The target is a tetratricopeptide TPR_2 repeat protein from Bacillaceae, or possibly one domain of it.

Target sequence: MSDREKAQELIYDAFELEGPKRYKLAREALKLNPAHPDGYNILAEEAGSLVEAIALYKQGMELGQQELGEAFFKENKGHFWGLLETRPFMRAKLNYAQANYDLGQLQEAIRHFEELLELNPNDNQGARYSLFIAYLDNNEFVKAKELLDHYDDGTVQTIYNRVLLELLENEFTPLAGKLLKEAQKSNVIDYITGKKKLPAFTPYFYSLGSEEEAINYVQDHLHIWRKIPGISEWLTQSRKKVKS

Starting minibinder sequence: MSLEEELEEIEEQLKALAVQVNSYVEAIQSASSEEEVDALKADLAAKGIEERTRELFYQAGILERKIMRRNQ

Structure prediction before any mutation:
Amino acid sequence: MSDREKAQELIYDAFELEGPKRYKLAREALKLNPAHPDGYNILAEEAGSLVEAIALYKQGMELGQQELGEAFFKENKGHFWGLLETRPFMRAKLNYAQANYDLGQLQEAIRHFEELLELNPNDNQGARYSLFIAYLDNNEFVKAKELLDHYDDGTVQTIYNRVLLELLENEFTPLAGKLLKEAQKSNVIDYITGKKKLPAFTPYFYSLGSEEEAINYVQDHLHIWRKIPGISEWLTQSRKKVKS
Amino acid sequence: MSLEEELEEIEEQLKALAVQVNSYVEAIQSASSEEEVDALKADLAAKGIEERTRELFYQAGILERKIMRRNQ
Repeated sequence: MSDREKAQELIYDAFELEGPKRYKLAREALKLNPAHPDGYNILAEEAGSLVEAIALYKQGMELGQQELGEAFFKENKGHFWGLLETRPFMRAKLNYAQANYDLGQLQEAIRHFEELLELNPNDNQGARYSLFIAYLDNNEFVKAKELLDHYDDGTVQTIYNRVLLELLENEFTPLAGKLLKEAQKSNVIDYITGKKKLPAFTPYFYSLGSEEEAINYVQDHLHIWRKIPGISEWLTQSRKKVKS
Repeated sequence: MSLEEELEEIEEQLKALAVQVNSYVEAIQSASSEEEVDALKADLAAKGIEERTRELFYQAGILERKIMRRNQ
């Protein structure tokens, strides 16, 4: 079994472990294959700072890109996620983009989120949701609207983000009220207004329409909703009109 | 100074901080030992670069909200 194959087996074993053994196996895998992006992805989990995590994700992303090669990118752009050998790189690139966003490096994050959508327009990783948030934080409302229109998928994210975008651009219009009325499902409003307290626990996964979907949405977007003066009052009043 | 001028100044500071962040990222990527990485992390922490970046991002959001409200 080649060193590359041995490294891959160590990465699979590490995915099934937690704590020191997980990171030990990732380091051993990188000794056998220094270019394996998941080795760096795993090590970044224990990084003591966001900049260290960014450095590790970047290392795995760049080495993974070199290993795939320029011709591979040109030949397979648009089809990456279906090619299993790309997935460690795609994970590194997504993690790098997200870590840059978390630090406030919006332009670097946006560039990499956009590139992920170019490499895989089907967006199996859900990069579009993070990109939309980054566009709003960077005041790129035209691009945010284009993204929503392109990926109109019926999720809580898309539905409530149409309300949010109208509010940010045009404030409390009749259209904002109509969109909110059409969006009413789950406890999204209650978490935004503070009627329900956001839990500290992060669910492993969630179903469409679930409480966890609403919680995850608000956890990622609350800082944007709170930029709108009078938002809690408006949401509360709009909800009473619907119920009356 | 206008709210727009204050926001522009913050955006220039964020750009300057991004250059510093990239320098640390590149130095960590090039490090030959765990001791060198630990020294870079300690220097980064001592300069408060991550905290300052997040604070300026937060302040930019506050100014953007004020500009949006005024334009109403």

Every structure and change in binding described here is a computational prediction, with nothing measured at the bench.

The first step replaces the binder's methionine 68 with phenylalanine and is predicted to be severely damaging. Met68, on the third helix, rests against the target's Leu168 and Ile228, whereas the variant cannot be placed reliably on the target. A rigid ring may not fit where the flexible methionine lies in this arrangement.

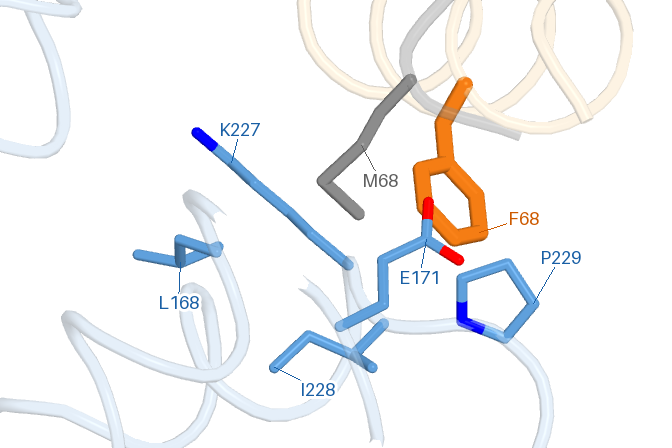
Methionine 68 to phenylalanine, overlaid on the earlier pose near target Leu168 and Ile228, with the old side chain gray, the new one orange and target residues blue. Here and below, any dashes link polar atoms that lie close in one sampled model; a bond that most other predictions lack is treated as absent in the text.

Back on the starting design, arginine 65 to tyrosine is predicted to be strongly advantageous and gives a new running best. The arginine, also on the third helix, lies against the target's Lys227, an awkward pairing of positive charges. Tyrosine packs against target Phe141 and Leu168 and hydrogen-bonds to the Leu168 backbone, so it probably helps by supplying both a hydrophobic ring and a polar anchor. Contacts also shift along the binder's first helix.

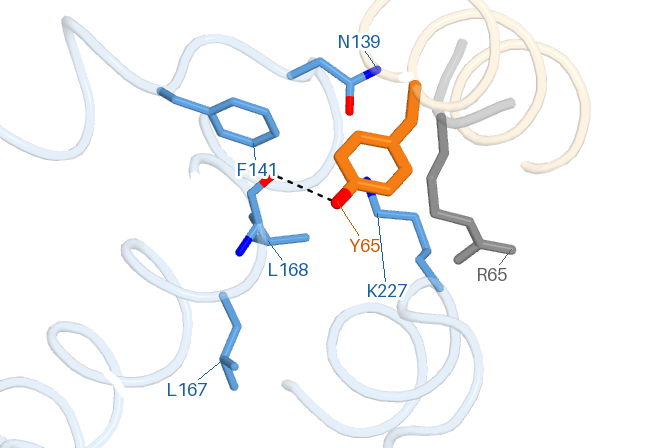
Arginine 65 to tyrosine, with the old binder overlaid on the new pose, near target Phe141, Leu168 and Lys227.

With Tyr65 in place, methionine 68 to phenylalanine is predicted to be advantageous, and it is carried forward. Met68 has by now moved against the target's Asn139 and Phe141, and the phenylalanine packs on Phe141 and Glu169. The same replacement thus has opposite outcomes in two backgrounds, apparently because Tyr65 brings position 68 to a surface that suits a ring.

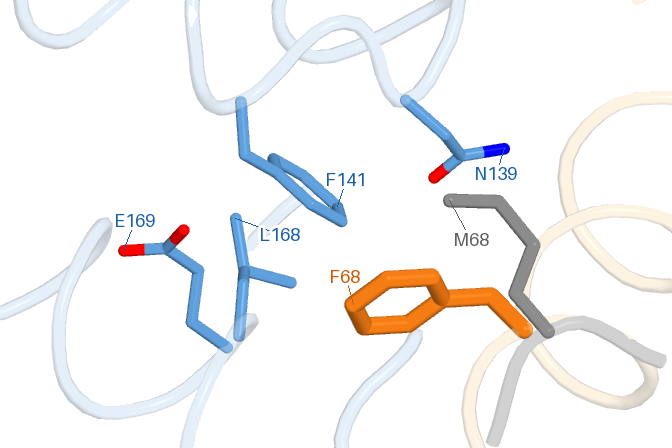
Methionine 68 to phenylalanine beside target Asn139, Phe141 and Glu169.

Leucine 44 to glycine, on the binder's second helix, is predicted to do heavy damage. The leucine packs against the target's Val51, while glycine makes no lasting contact. Binder Tyr24 picks up Val51, but binder Glu50 loses its hydrogen bonds to target Ser49 and the Val51 backbone. Lost hydrophobic packing and a more flexible helix could both contribute.

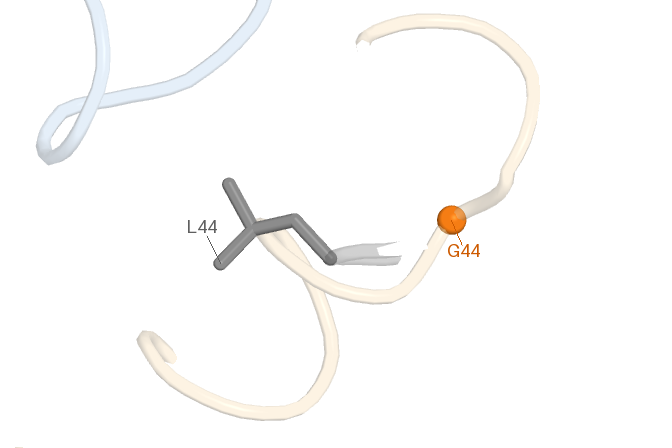
Leucine 44 to glycine, with the old binder overlaid on the new pose and no target residue near enough to show.

Changing phenylalanine 68 to leucine is also predicted to be very damaging. Leucine still meets the target's Phe141 but no longer reaches Glu169, and the binder's Tyr65 comes off target Lys227. Hydrophobicity alone seems a poor substitute for the broad face of the ring.

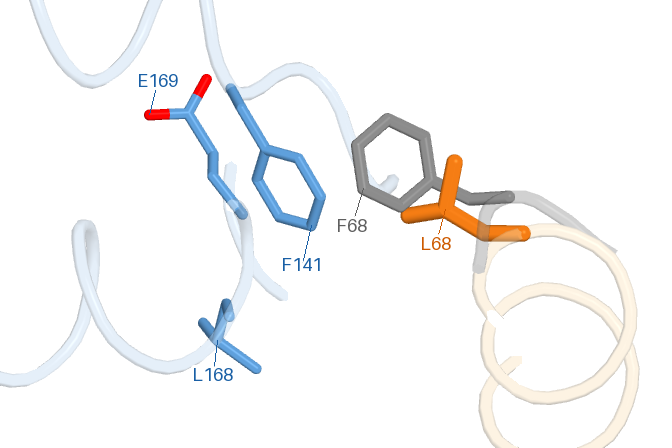
Phenylalanine 68 to leucine near target Phe141 and Glu169.

Phenylalanine 68 to isoleucine carries a large predicted penalty too. Isoleucine packs only on the target's Asn139, giving up both Phe141 and Glu169. Its short, branched side chain presumably cannot cover the same surface, and Phe68 stays.

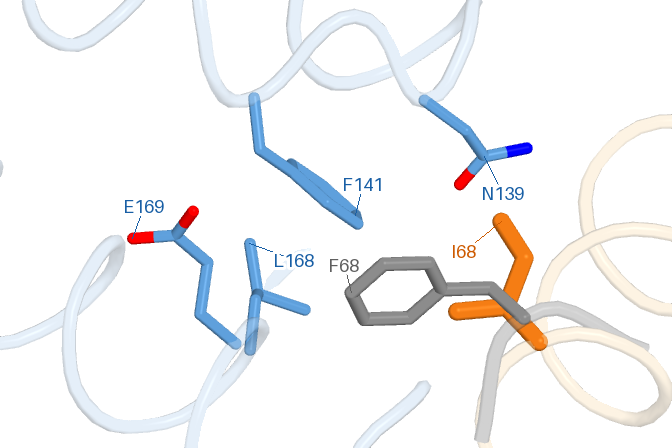
Phenylalanine 68 to isoleucine near target Asn139, Phe141 and Glu169.

On the second helix, valine 37 to glutamate is predicted to be highly damaging. Valine only grazes the target's Glu52, yet the variant has no dependable bound model. Repulsion between the two glutamates is a plausible cause, and the new charge might also compete for the binder's Lys41, which pairs with Glu52 in the starting design.

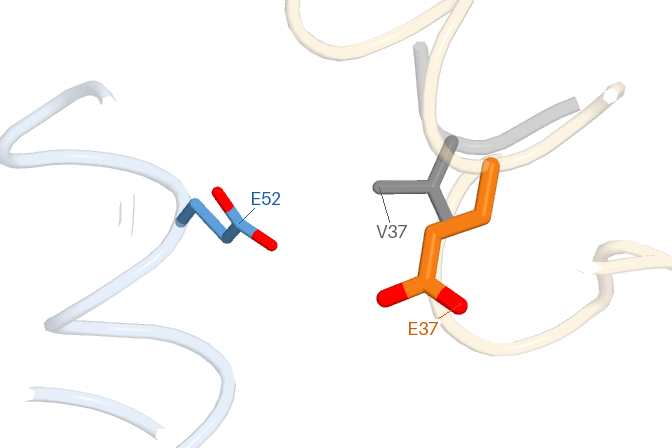
Valine 37 to glutamate, overlaid on the earlier pose beside target Glu52.

Arginine 69 to alanine, near the end of the third helix, is predicted to be tolerated, with no clear change, so the running best keeps arginine. Arg69 forms a salt bridge with the target's Glu171 and a hydrogen bond to the Glu169 backbone, while alanine merely brushes Glu171. These polar contacts at the edge of the interface appear to add little.

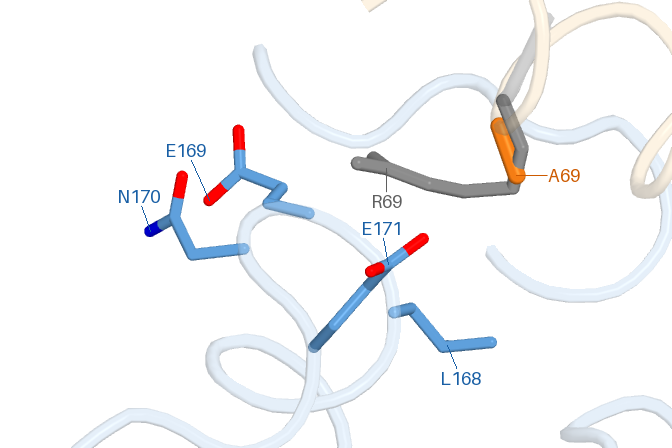
Arginine 69 to alanine near target Glu169 and Glu171.

The prediction for arginine 54 to leucine is likewise neutral, and it is not kept. This third-helix arginine packs on the target's Asp102 and hydrogen-bonds to its backbone. Leucine packs on the neighboring Leu103 instead, displacing no net benefit that can be seen, so the polar contact and the hydrophobic one may be worth about the same.

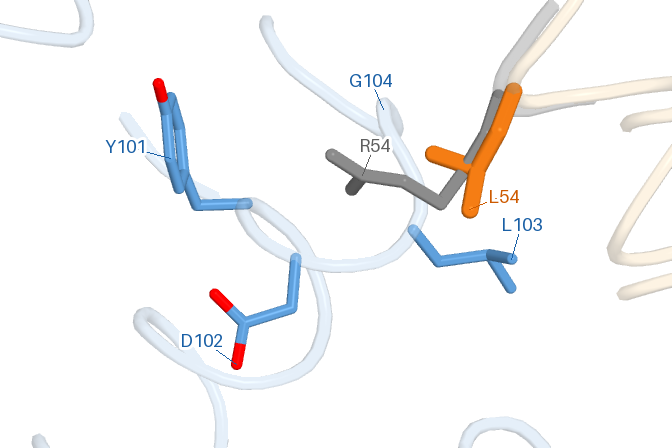
Arginine 54 to leucine near target Asp102 and Leu103.

Replacing glutamate 50 with leucine is predicted to be severely damaging. From the third helix, Glu50 hydrogen-bonds to the target's Ser49 and to the backbone of Leu50 and Val51, and it also packs against Leu103. No convincing complex emerges with leucine. The carboxylate probably caps exposed backbone amides at the start of a target helix, which a hydrocarbon side chain cannot do.

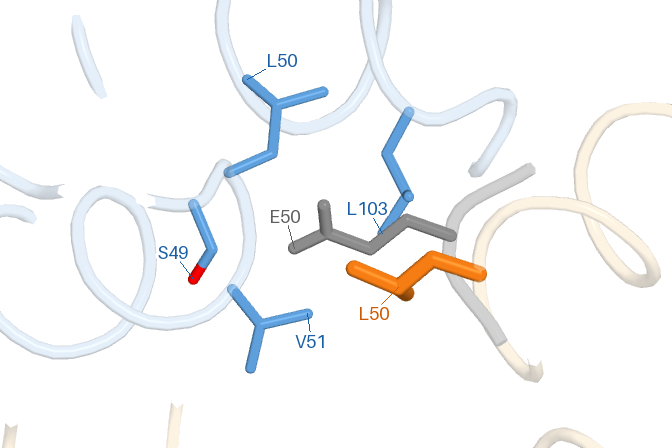
Glutamate 50 to leucine, overlaid on the earlier pose near target Ser49, Leu50, Val51 and Leu103.

Major damage is predicted for phenylalanine 68 to proline. The ring's contacts with target Phe141 and Glu169 vanish, and proline holds none of its own. Binder Tyr65 also leaves Phe141, and binder Tyr58 leaves target His223, as might happen if proline distorts the end of the third helix.

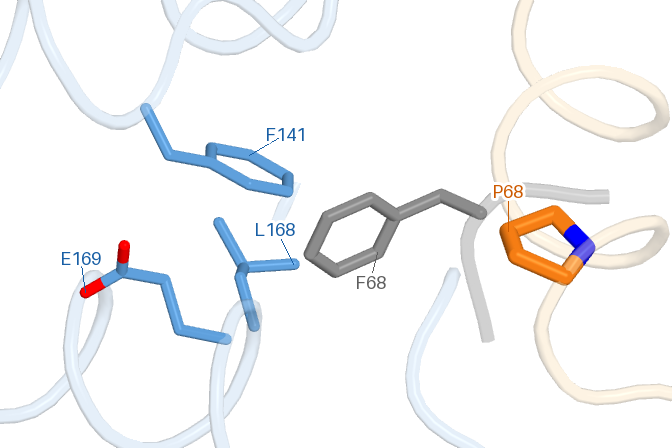
Phenylalanine 68 to proline near target Phe141 and Glu169.

Isoleucine 62 to glutamate, midway along the third helix, is predicted to be advantageous and joins the running best. Isoleucine makes only glancing contact with the target's Lys227, and glutamate has no persistent target partner, so the contacts do not explain the gain. Longer-range attraction to the lysine is one possibility.

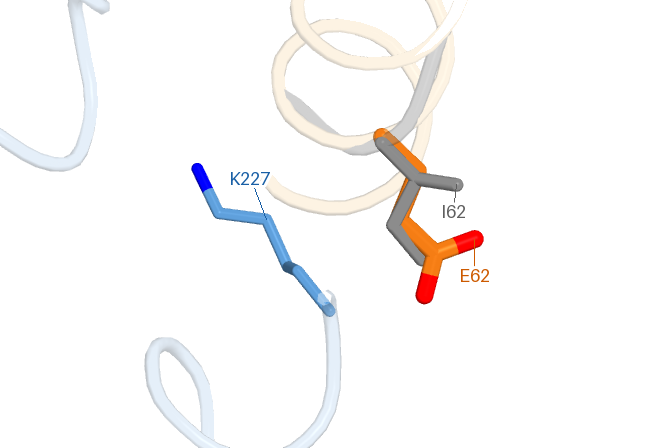
Isoleucine 62 to glutamate near target Lys227.

On the first helix, glutamine 29 to arginine is predicted to be very damaging. Gln29 packs against the target's Ala55 and hydrogen-bonds to its backbone, whereas the arginine variant finds no reliable position on the target. The longer, positive side chain may fit badly so close to target Lys58.

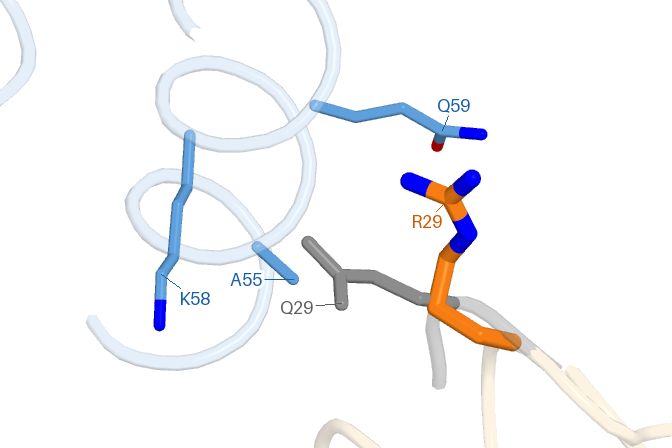
Glutamine 29 to arginine, overlaid on the earlier pose near target Ala55, Lys58 and Gln59.

Glycine 61 to isoleucine also proves highly damaging in the prediction. The glycine lies on the third helix, just touching the target's Asp137, Asn139 and Lys227, and with isoleucine the modelled binding arrangement becomes uncertain. The helix likely passes too close to the target here to admit a bulky branch.

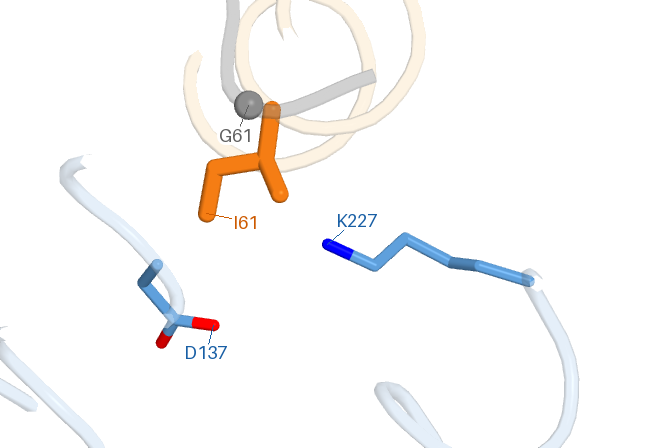
Glycine 61 to isoleucine near target Asp137 and Lys227.

Reverting tyrosine 65 to arginine is predicted to cause a large loss. Tyr65 packs on the target's Phe141, Leu168 and Lys227 and hydrogen-bonds to the Leu168 backbone, and without it no trustworthy complex is modelled. As in the first step, Arg65 is paired with Phe68, which supports the idea that Phe68 depends on the tyrosine.

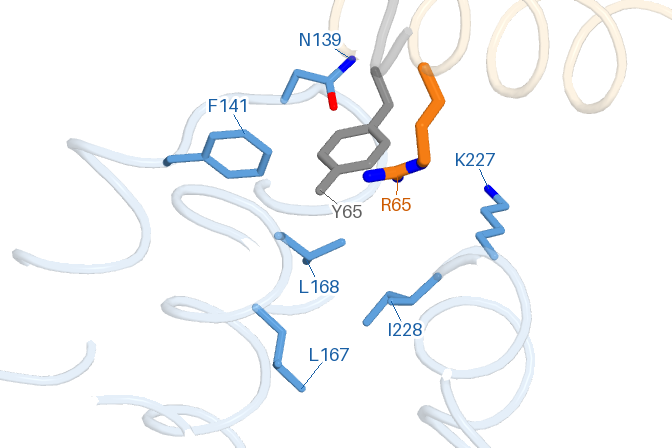
Tyrosine 65 to arginine near target Phe141, Leu168 and Lys227.

Glutamate 64 to arginine is predicted to be advantageous and is retained. Glu64, on the third helix, hydrogen-bonds to the target's Asn139. Arginine reaches the Asp137 backbone and both packs on and hydrogen-bonds to Asn138, while its own backbone bonds to Asn139. Binder Thr53 and Phe57 also gain packing on target Gly104 and Tyr101, respectively, although binder Arg69 loses backbone hydrogen bonds. The wider polar network, with a positive charge near Asp137, probably accounts for the improvement.

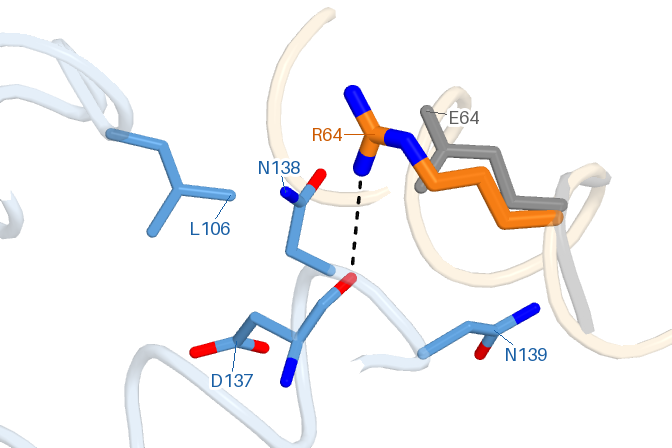
Glutamate 64 to arginine near target Asp137, Asn138 and Asn139.

The best design overall carries Glu62, Arg64, Tyr65 and Phe68. It is predicted to be far better than the start, with a confidently modelled interface.

Final sequence: MSLEEELEEIEEQLKALAVQVNSYVEAIQSASSEEEVDALKADLAAKGIEERTRELFYQAGELRYKIFRRNQ

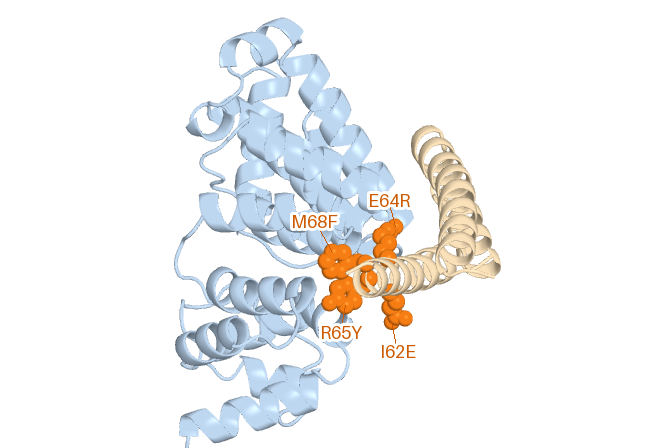
The final complex, with the target pale blue, the binder pale orange and side chains that differ from the start as orange spheres.

The predictions favor a binder that holds two patches of this target. At the patch around target Phe141 and Leu168, they favor tyrosine at binder position 65 for packing and a backbone hydrogen bond and, once that is present, phenylalanine at 68. Nearby they favor arginine at 64 facing target Asp137 to Asn139, glycine at 61 and, for less obvious reasons, glutamate at 62. At the patch running from target Ser49 to Ala55, they favor the binder's Glu50 as a hydrogen-bond acceptor, Leu44 as a hydrophobic partner for Val51, and the neutral Gln29 against Ala55. Binder Phe57 packs between the patches but is untested, while Arg54 and Arg69 appear replaceable.

In the binder, the predictions argue against arginine at 29 or 65, a negative charge at 37, glycine at 44, a hydrophobic residue at 50, bulk at 61, and leucine, isoleucine or proline at 68.